# A minibinder against the GTP-binding protein EngB

The binder covered a mostly helical surface of EngB, a probable GTP-binding protein from Bacillota. Methionine and aromatic side chains formed a nonpolar patch there, bordered by polar and charged residues. Target and binder were modeled together, so every structure and binding outcome here was a prediction rather than a measurement.

Target sequence: MAWKTNDAQLIISAAHSSQFPETGQKEIVMVGKSNVGKSSLINAITNRKKLAYVGQTPGKTRLINFYHINEEVILTDVPGYGFANRSKQEQIHYGTLMDSYFELRHPSVMLVLVDVRRGVSQDDLMMIQFAIHYGIRYALVLSKVDKLSKNKINNIKRDVFKEFPDVTVLEFSTLKNETRDPIIKFIEQNI

Starting binder: MDLEKLSDEELEALMKKLKKLMEKASGIPGLFVEFKDEKGRRYRRAFFKASRIYLRRQKEKRRR

The predicted pose of the binder on its target:
Amino acid sequence: MAWKTNDAQLIISAAHSSQFPETGQKEIVMVGKSNVGKSSLINAITNRKKLAYVGQTPGKTRLINFYHINEEVILTDVPGYGFANRSKQEQIHYGTLMDSYFELRHPSVMLVLVDVRRGVSQDDLMMIQFAIHYGIRYALVLSKVDKLSKNKINNIKRDVFKEFPDVTVLEFSTLKNETRDPIIKFIEQNI
Amino acid sequence: MDLEKLSDEELEALMKKLKKLMEKASGIPGLFVEFKDEKGRRYRRAFFKASRIYLRRQKEKRRR
Repeated sequence: MAWKTNDAQLIISAAHSSQFPETGQKEIVMVGKSNVGKSSLINAITNRKKLAYVGQTPGKTRLINFYHINEEVILTDVPGYGFANRSKQEQIHYGTLMDSYFELRHPSVMLVLVDVRRGVSQDDLMMIQFAIHYGIRYALVLSKVDKLSKNKINNIKRDVFKEFPDVTVLEFSTLKNETRDPIIKFIEQNI
Repeated sequence: MDLEKLSDEELEALMKKLKKLMEKASGIPGLFVEFKDEKGRRYRRAFFKASRIYLRRQKEKRRR
């Protein structure tokens, strides 16, 4: 995989499993709480400024976005978890869409994105357990690391390592473009 | 209960039971439910603890 050529395009935004694209290609899935900044990470690792739309209304994303990278790899952005005030109907839709995705697709890699200022939540840890359950290789991506001291970041890592000693923890900041490089390398090594 | 003491078949049965209990607690099928109360969250935590032990054991069998 050659991310440096950056042929990245949105294939489809799927509301239902019938819209999932048939590709036969390796797939990376990105997960995180609503408003964690998944769009910013997508744009950084694809070397695009506006491929994923940043600043959308929180919790209104009900679609799975499938991106095609360098004609070789699928990058999938699923709806954020932990959104307060979902109606019962919205909860059913979210659960059905997410369960369908993981049952019908077989991503090789899961990136669990966490805003370090909010800390690692039980929902974030549950996604790690979910990746383990489905046999998906995973990394925890700590975003906005420029907003916290190294000591506080190391404390967060230590707490996660206690429960998941084998976890890969990667750091990311939109202010430091080079932080995308270890994430790209993790993808290349595990896809 | 110490889940490490359960056999592989007992772990599988427990995981199936816990999935049904999660659905009953939320009214929504699947693992991606957003629980409003702690009961459902406890069922899900137990489910994933059991799953993690089960999958570790299956991985160990393949390396033999």

The 64-residue binder met this surface mainly with its second helix and the loop leading into it. In the loop, Phe32 lay against the target's Met98, Asp99, Phe102, Met127 and Phe130. In the helix, Phe47, Phe48, Ser51 and Leu55 gathered around the target's His133. Each mutant was compared with the parent sequence, meaning the best design up to that point.

## The loop near Asp99 and the helix near His133

The first mutant combined I28N in the loop with S51T in the second helix, and was predicted to be harmful. Ile28 had rested on the target's Gln91 and Ile92, whereas the polar Asn28 only grazed that region. Thr51 touched the target's His133 without the serine's hydrogen bond, and the binder's Leu55 lost contact with the same ring. Either replacement could have been responsible.

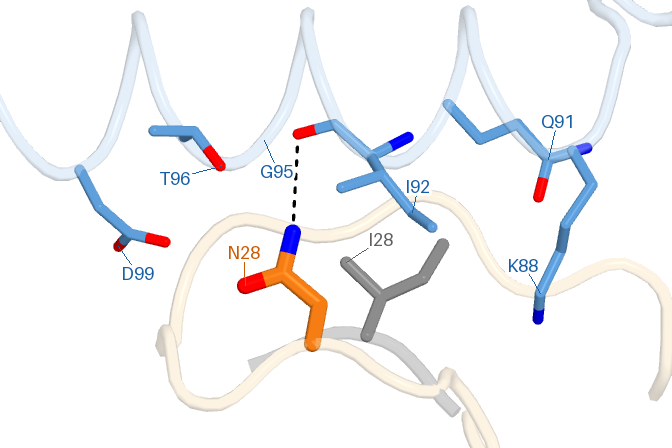
I28N, with the old side chain in gray, the new one in orange and target residues, including Gln91, Ile92 and Asp99, in blue. Each close-up shows one of several predicted models, with close polar atoms joined by dashes; the text follows the consensus of the predictions, so the two can differ.

I28R was predicted to be helpful. Arginine gave up the packing on Gln91 and Ile92, lay against the target's Gly95, hydrogen-bonded to its backbone and formed a salt bridge with Asp99. Its length and positive charge probably suited this exposed acidic spot. The gain came even though the binder's Glu34 lost its bonds to the target's Gly82 and Arg86. This mutant became the parent sequence.

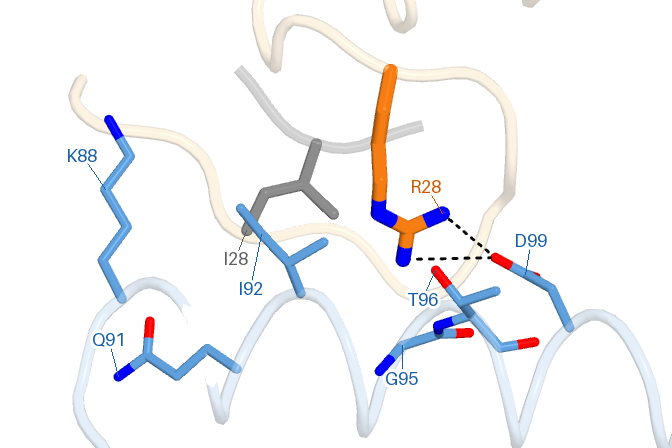
I28R beside the target's Gln91, Ile92, Gly95 and Asp99.

Two loop replacements, R28T and F32N, were together predicted to be very harmful. No reliable complex emerged, so the new contacts were unknown. The pair removed both the charge facing Asp99 and the ring filling the nonpolar patch, and their effects could not be separated.

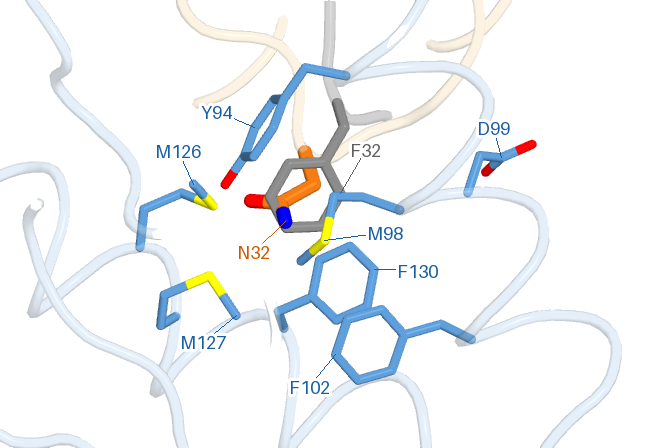
F32N with the target's Met98, Phe102, Met127 and Phe130.

For R28L, the prediction was a harmful change. Leucine settled on the target's Gln91 and Ile92 much as isoleucine had, but could offer neither the salt bridge to Asp99 nor the hydrogen bond to Gly95. The binder's Glu34 paired with Arg86 again, which apparently did not make up the loss.

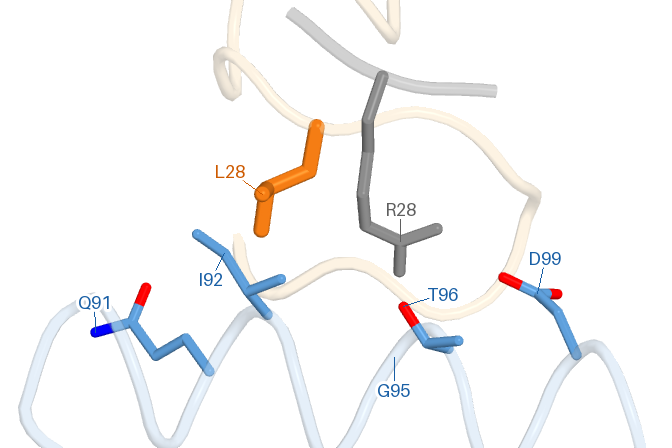
R28L near the target's Gln91, Ile92, Gly95 and Asp99.

Pairing R28Y with F48S, in the second helix, was predicted to be severely harmful. The model could not place this binder with confidence. In the parent sequence, Phe48 had covered the target's Gln129, Phe130 and His133, an area that serine would be too small to span, and tyrosine lacked arginine's charge. Neither replacement could be blamed alone.

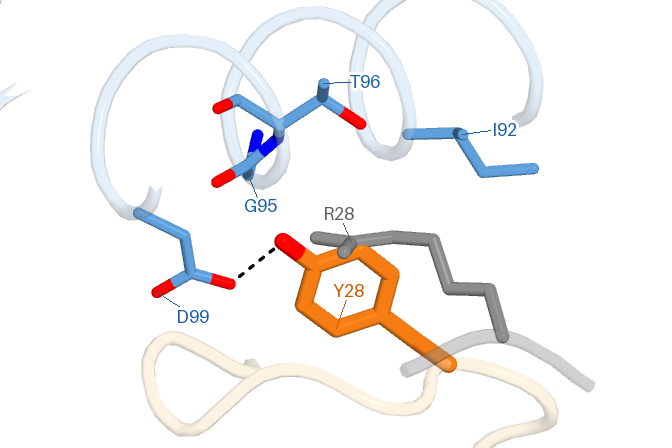
R28Y with the target's Ile92, Gly95, Thr96 and Asp99.

S51D was predicted to be harmless, performing about as well as the parent sequence. Aspartate preserved the helix's hydrogen bond to the target's His133 and also leaned against the ring. Elsewhere, the binder's Leu31 reached His133 and Arg28 touched Ile92, with no clear net benefit. The site seemed to tolerate another small hydrogen-bonding side chain, but Ser51 was kept.

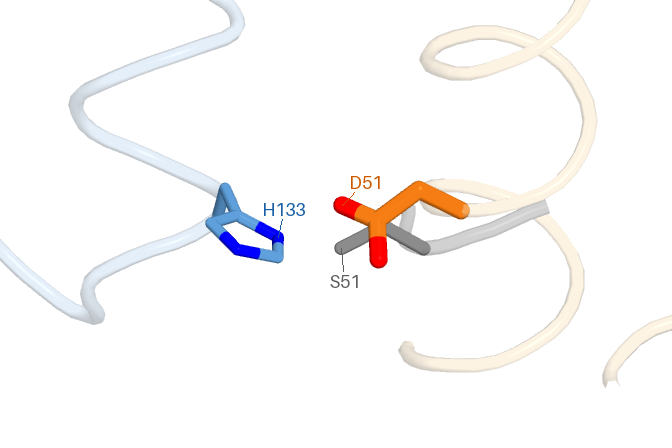
S51D next to the target's His133.

Enlarging a ring one helical turn away, F47W, was predicted to be harmful. Tryptophan lay on His133 as phenylalanine had and found no additional partner, while the binder's Arg52 lost its hydrogen bond to the backbone of the target's Glu163. The extra bulk may have shifted the helix slightly.

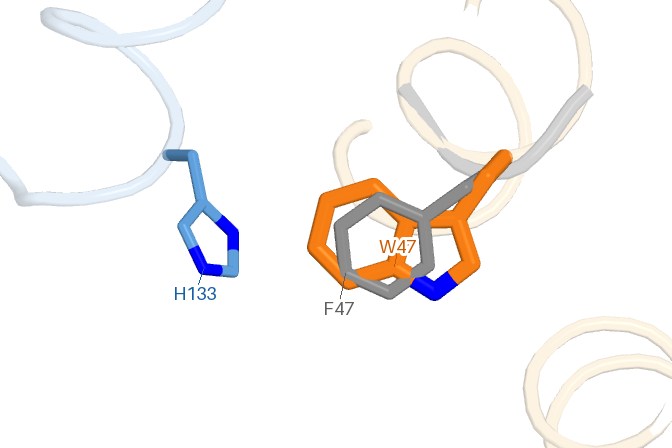
F47W against the target's His133.

## The loop between Gly95 and Phe130

L31A came out as harmful in the prediction. Like leucine, alanine hydrogen-bonded through its backbone to the target's Asp99 and touched Phe130, so the contacts did not explain the decline. A methyl group may simply have buried less nonpolar surface.

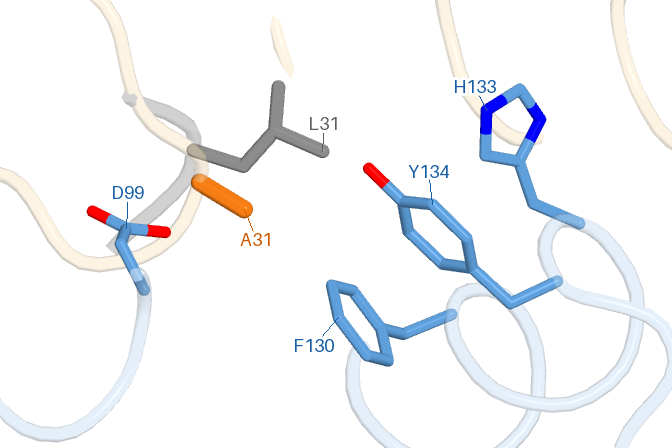
L31A among the target's Asp99, Phe130, His133 and Tyr134.

At the same position, L31N was predicted to be very harmful. The model gave no dependable binding arrangement. Asparagine is close to leucine in size but polar, and would be costly to bury beside the target's Phe130. Taken with alanine, this suggested that the position needed both bulk and nonpolar character.

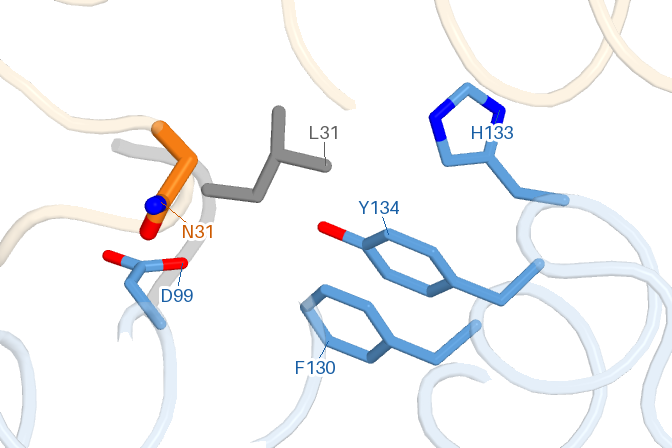
L31N laid onto the earlier design's pose, near the target's Asp99, Phe130, His133 and Tyr134.

Shortening the loop's arginine with R28S was predicted to be harmful. Serine made no lasting contact with the target, leaving behind both Gly95 and Asp99. As with leucine, the binder's Glu34 recovered its salt bridge to Arg86 without rescuing the design.

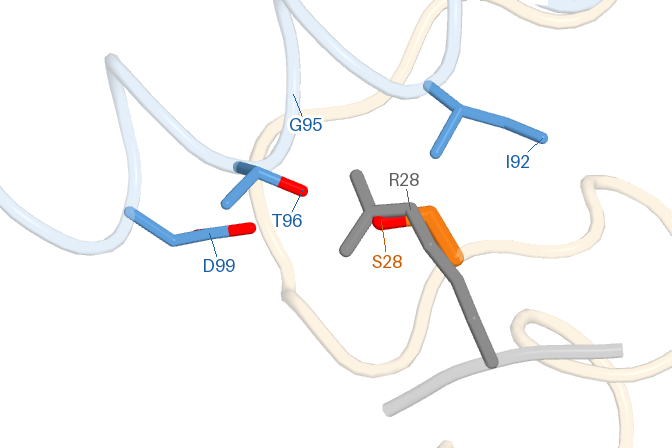
R28S with the target's Ile92, Gly95, Thr96 and Asp99.

## The face around Met126 and its edges

K16E in the first helix and V33P in the loop were jointly predicted to be strongly helpful. Position 16 stayed clear of the target with either side chain. Val33 had also lacked a steady partner, but Pro33 nestled against the target's Met126, Met127 and Phe130. The surrounding loop rearranged: Phe32 added the target's Tyr94, Phe35 reached Tyr81, and Leu31 moved from Phe130 to His133.

Proline restricts the backbone and presents a compact nonpolar ring, so it may have both shaped the loop and filled the patch. This mutant alone could not exclude a contribution from Glu16. Both replacements passed into the new parent sequence.

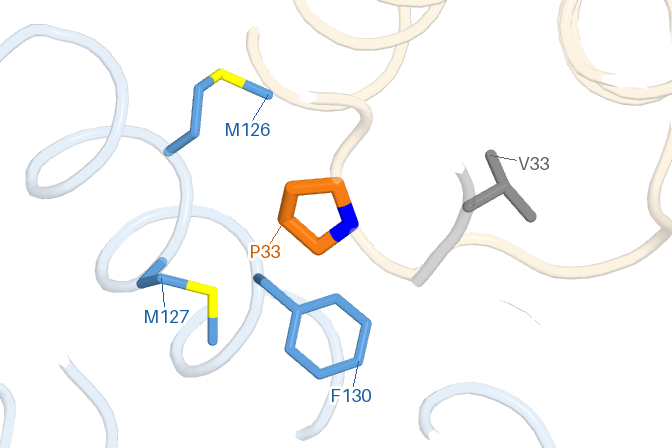
V33P with the target's Met126, Met127 and Phe130, the old binder laid onto the new pose.

The reversal P33V, combined with S51N, was predicted to be very harmful. Valine no longer held against the nonpolar patch, and the binder's Phe35 came away from the target's Tyr81, Tyr94 and Asp123. Asn51 still hydrogen-bonded to His133, and Glu16 was still present. The lost contacts pointed toward the proline's removal, although S51N could have shared in the harm.

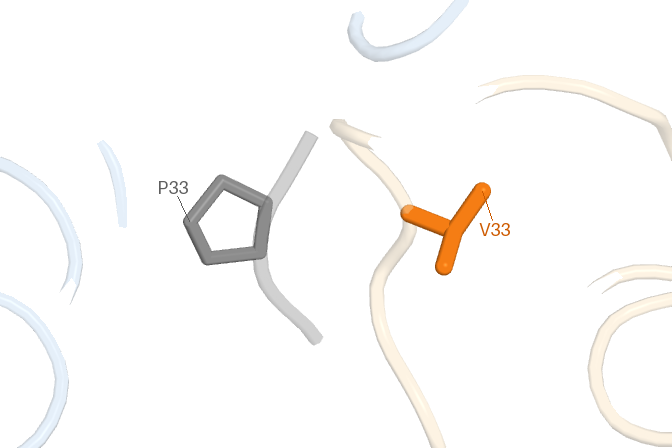
P33V, with the old binder laid onto the new pose and no target residue close enough to be drawn.

In the second helix, R52L was predicted to be harmful. Arginine had stretched to the edge of the site, hydrogen-bonding to the backbone of the target's Glu163 and lying along Phe164. Leucine, shorter and without a side-chain donor, rested on Gln129 and Ile132 instead. That nonpolar contact seemed a poor exchange for the longer reach.

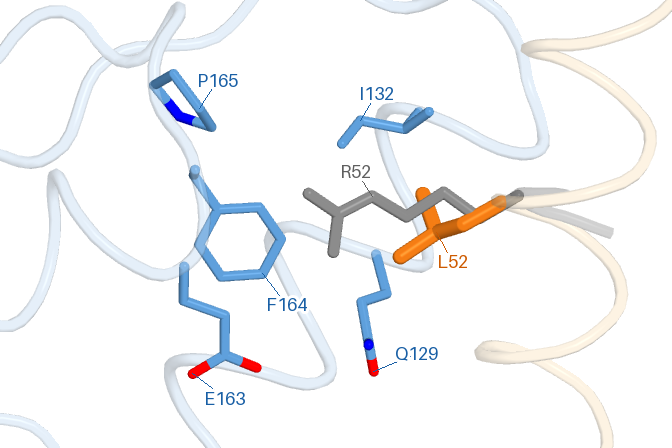
R52L among the target's Gln129, Ile132, Glu163 and Phe164.

The prediction for R28T with L31H was strongly harmful. Thr28 touched the target's Ile92 and Gly95 but formed no salt bridge with Asp99. His31 retained Tyr134 while losing leucine's contact with His133 and its backbone hydrogen bond to Asp99. The binder's Phe35 also left Tyr81, Tyr94 and Asp123, and new contacts from Glu34 did not compensate. Two links to Asp99 had gone at once, so the cost could not be assigned to either replacement.

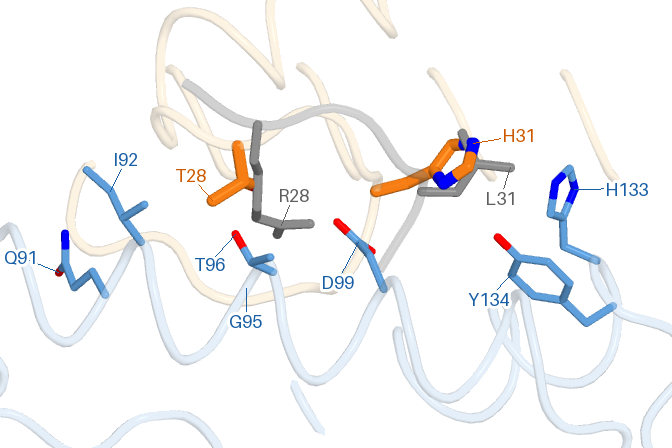
L31H and R28T with the target's Ile92, Gly95, Asp99, His133 and Tyr134.

P33Y, made alone, was predicted to be very harmful. Despite its large ring, tyrosine found no stable contact where proline had met Met126, Met127 and Phe130. The binder's Leu31 slid from His133 and Tyr134 back to Phe130, and Phe35 lost Tyr81. Since neither valine nor tyrosine engaged the patch, proline's effect on loop shape probably mattered more than nonpolar bulk.

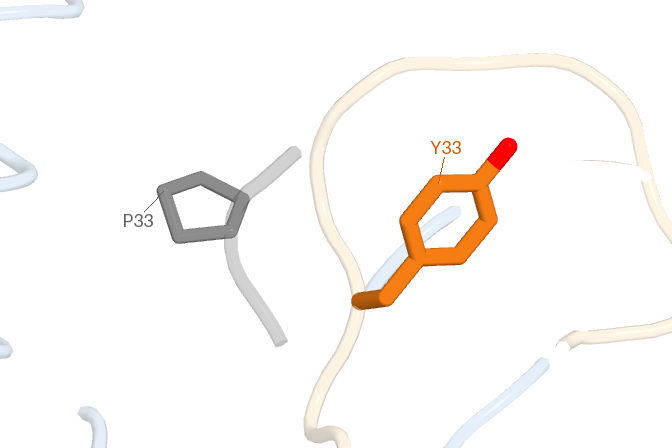
P33Y, with the old binder laid onto the new pose and no target residue near enough to be shown.

## The whole interface

The best design carried K16E, I28R and V33P. It was predicted to bind far better than the starting binder, and its interface was modeled with confidence.

Final binder: MDLEKLSDEELEALMEKLKKLMEKASGRPGLFPEFKDEKGRRYRRAFFKASRIYLRRQKEKRRR

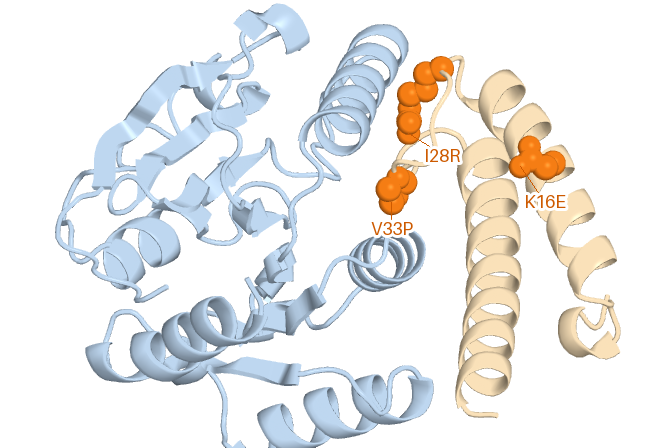
The final complex, with the target in pale blue, the binder in pale orange and the side chains that differ from the start as orange spheres.

The predictions favored a loop that met the target's Asp99 with a long, positive Arg28 and with backbone hydrogen bonds from Leu31 and Phe32. They favored a bulky nonpolar side chain at 31 and proline at 33, against Met126, Met127 and Phe130. Phe32 and Phe48 covered much of the nonpolar patch, though neither was replaced on its own. In the final model, the binder's Phe35 also lay on Tyr81 and Tyr94, Lys36 bonded to the backbone of Arg86, and Arg41 paired with Asp123; these positions went untested.

Along the second helix, the predictions favored phenylalanine over tryptophan at 47, serine or aspartate at 51 to hydrogen-bond with His133, and arginine at 52 to reach the Glu163 backbone. They weighed against uncharged side chains at 28, small or polar ones at 31, leucine at 52, and giving up the proline at 33.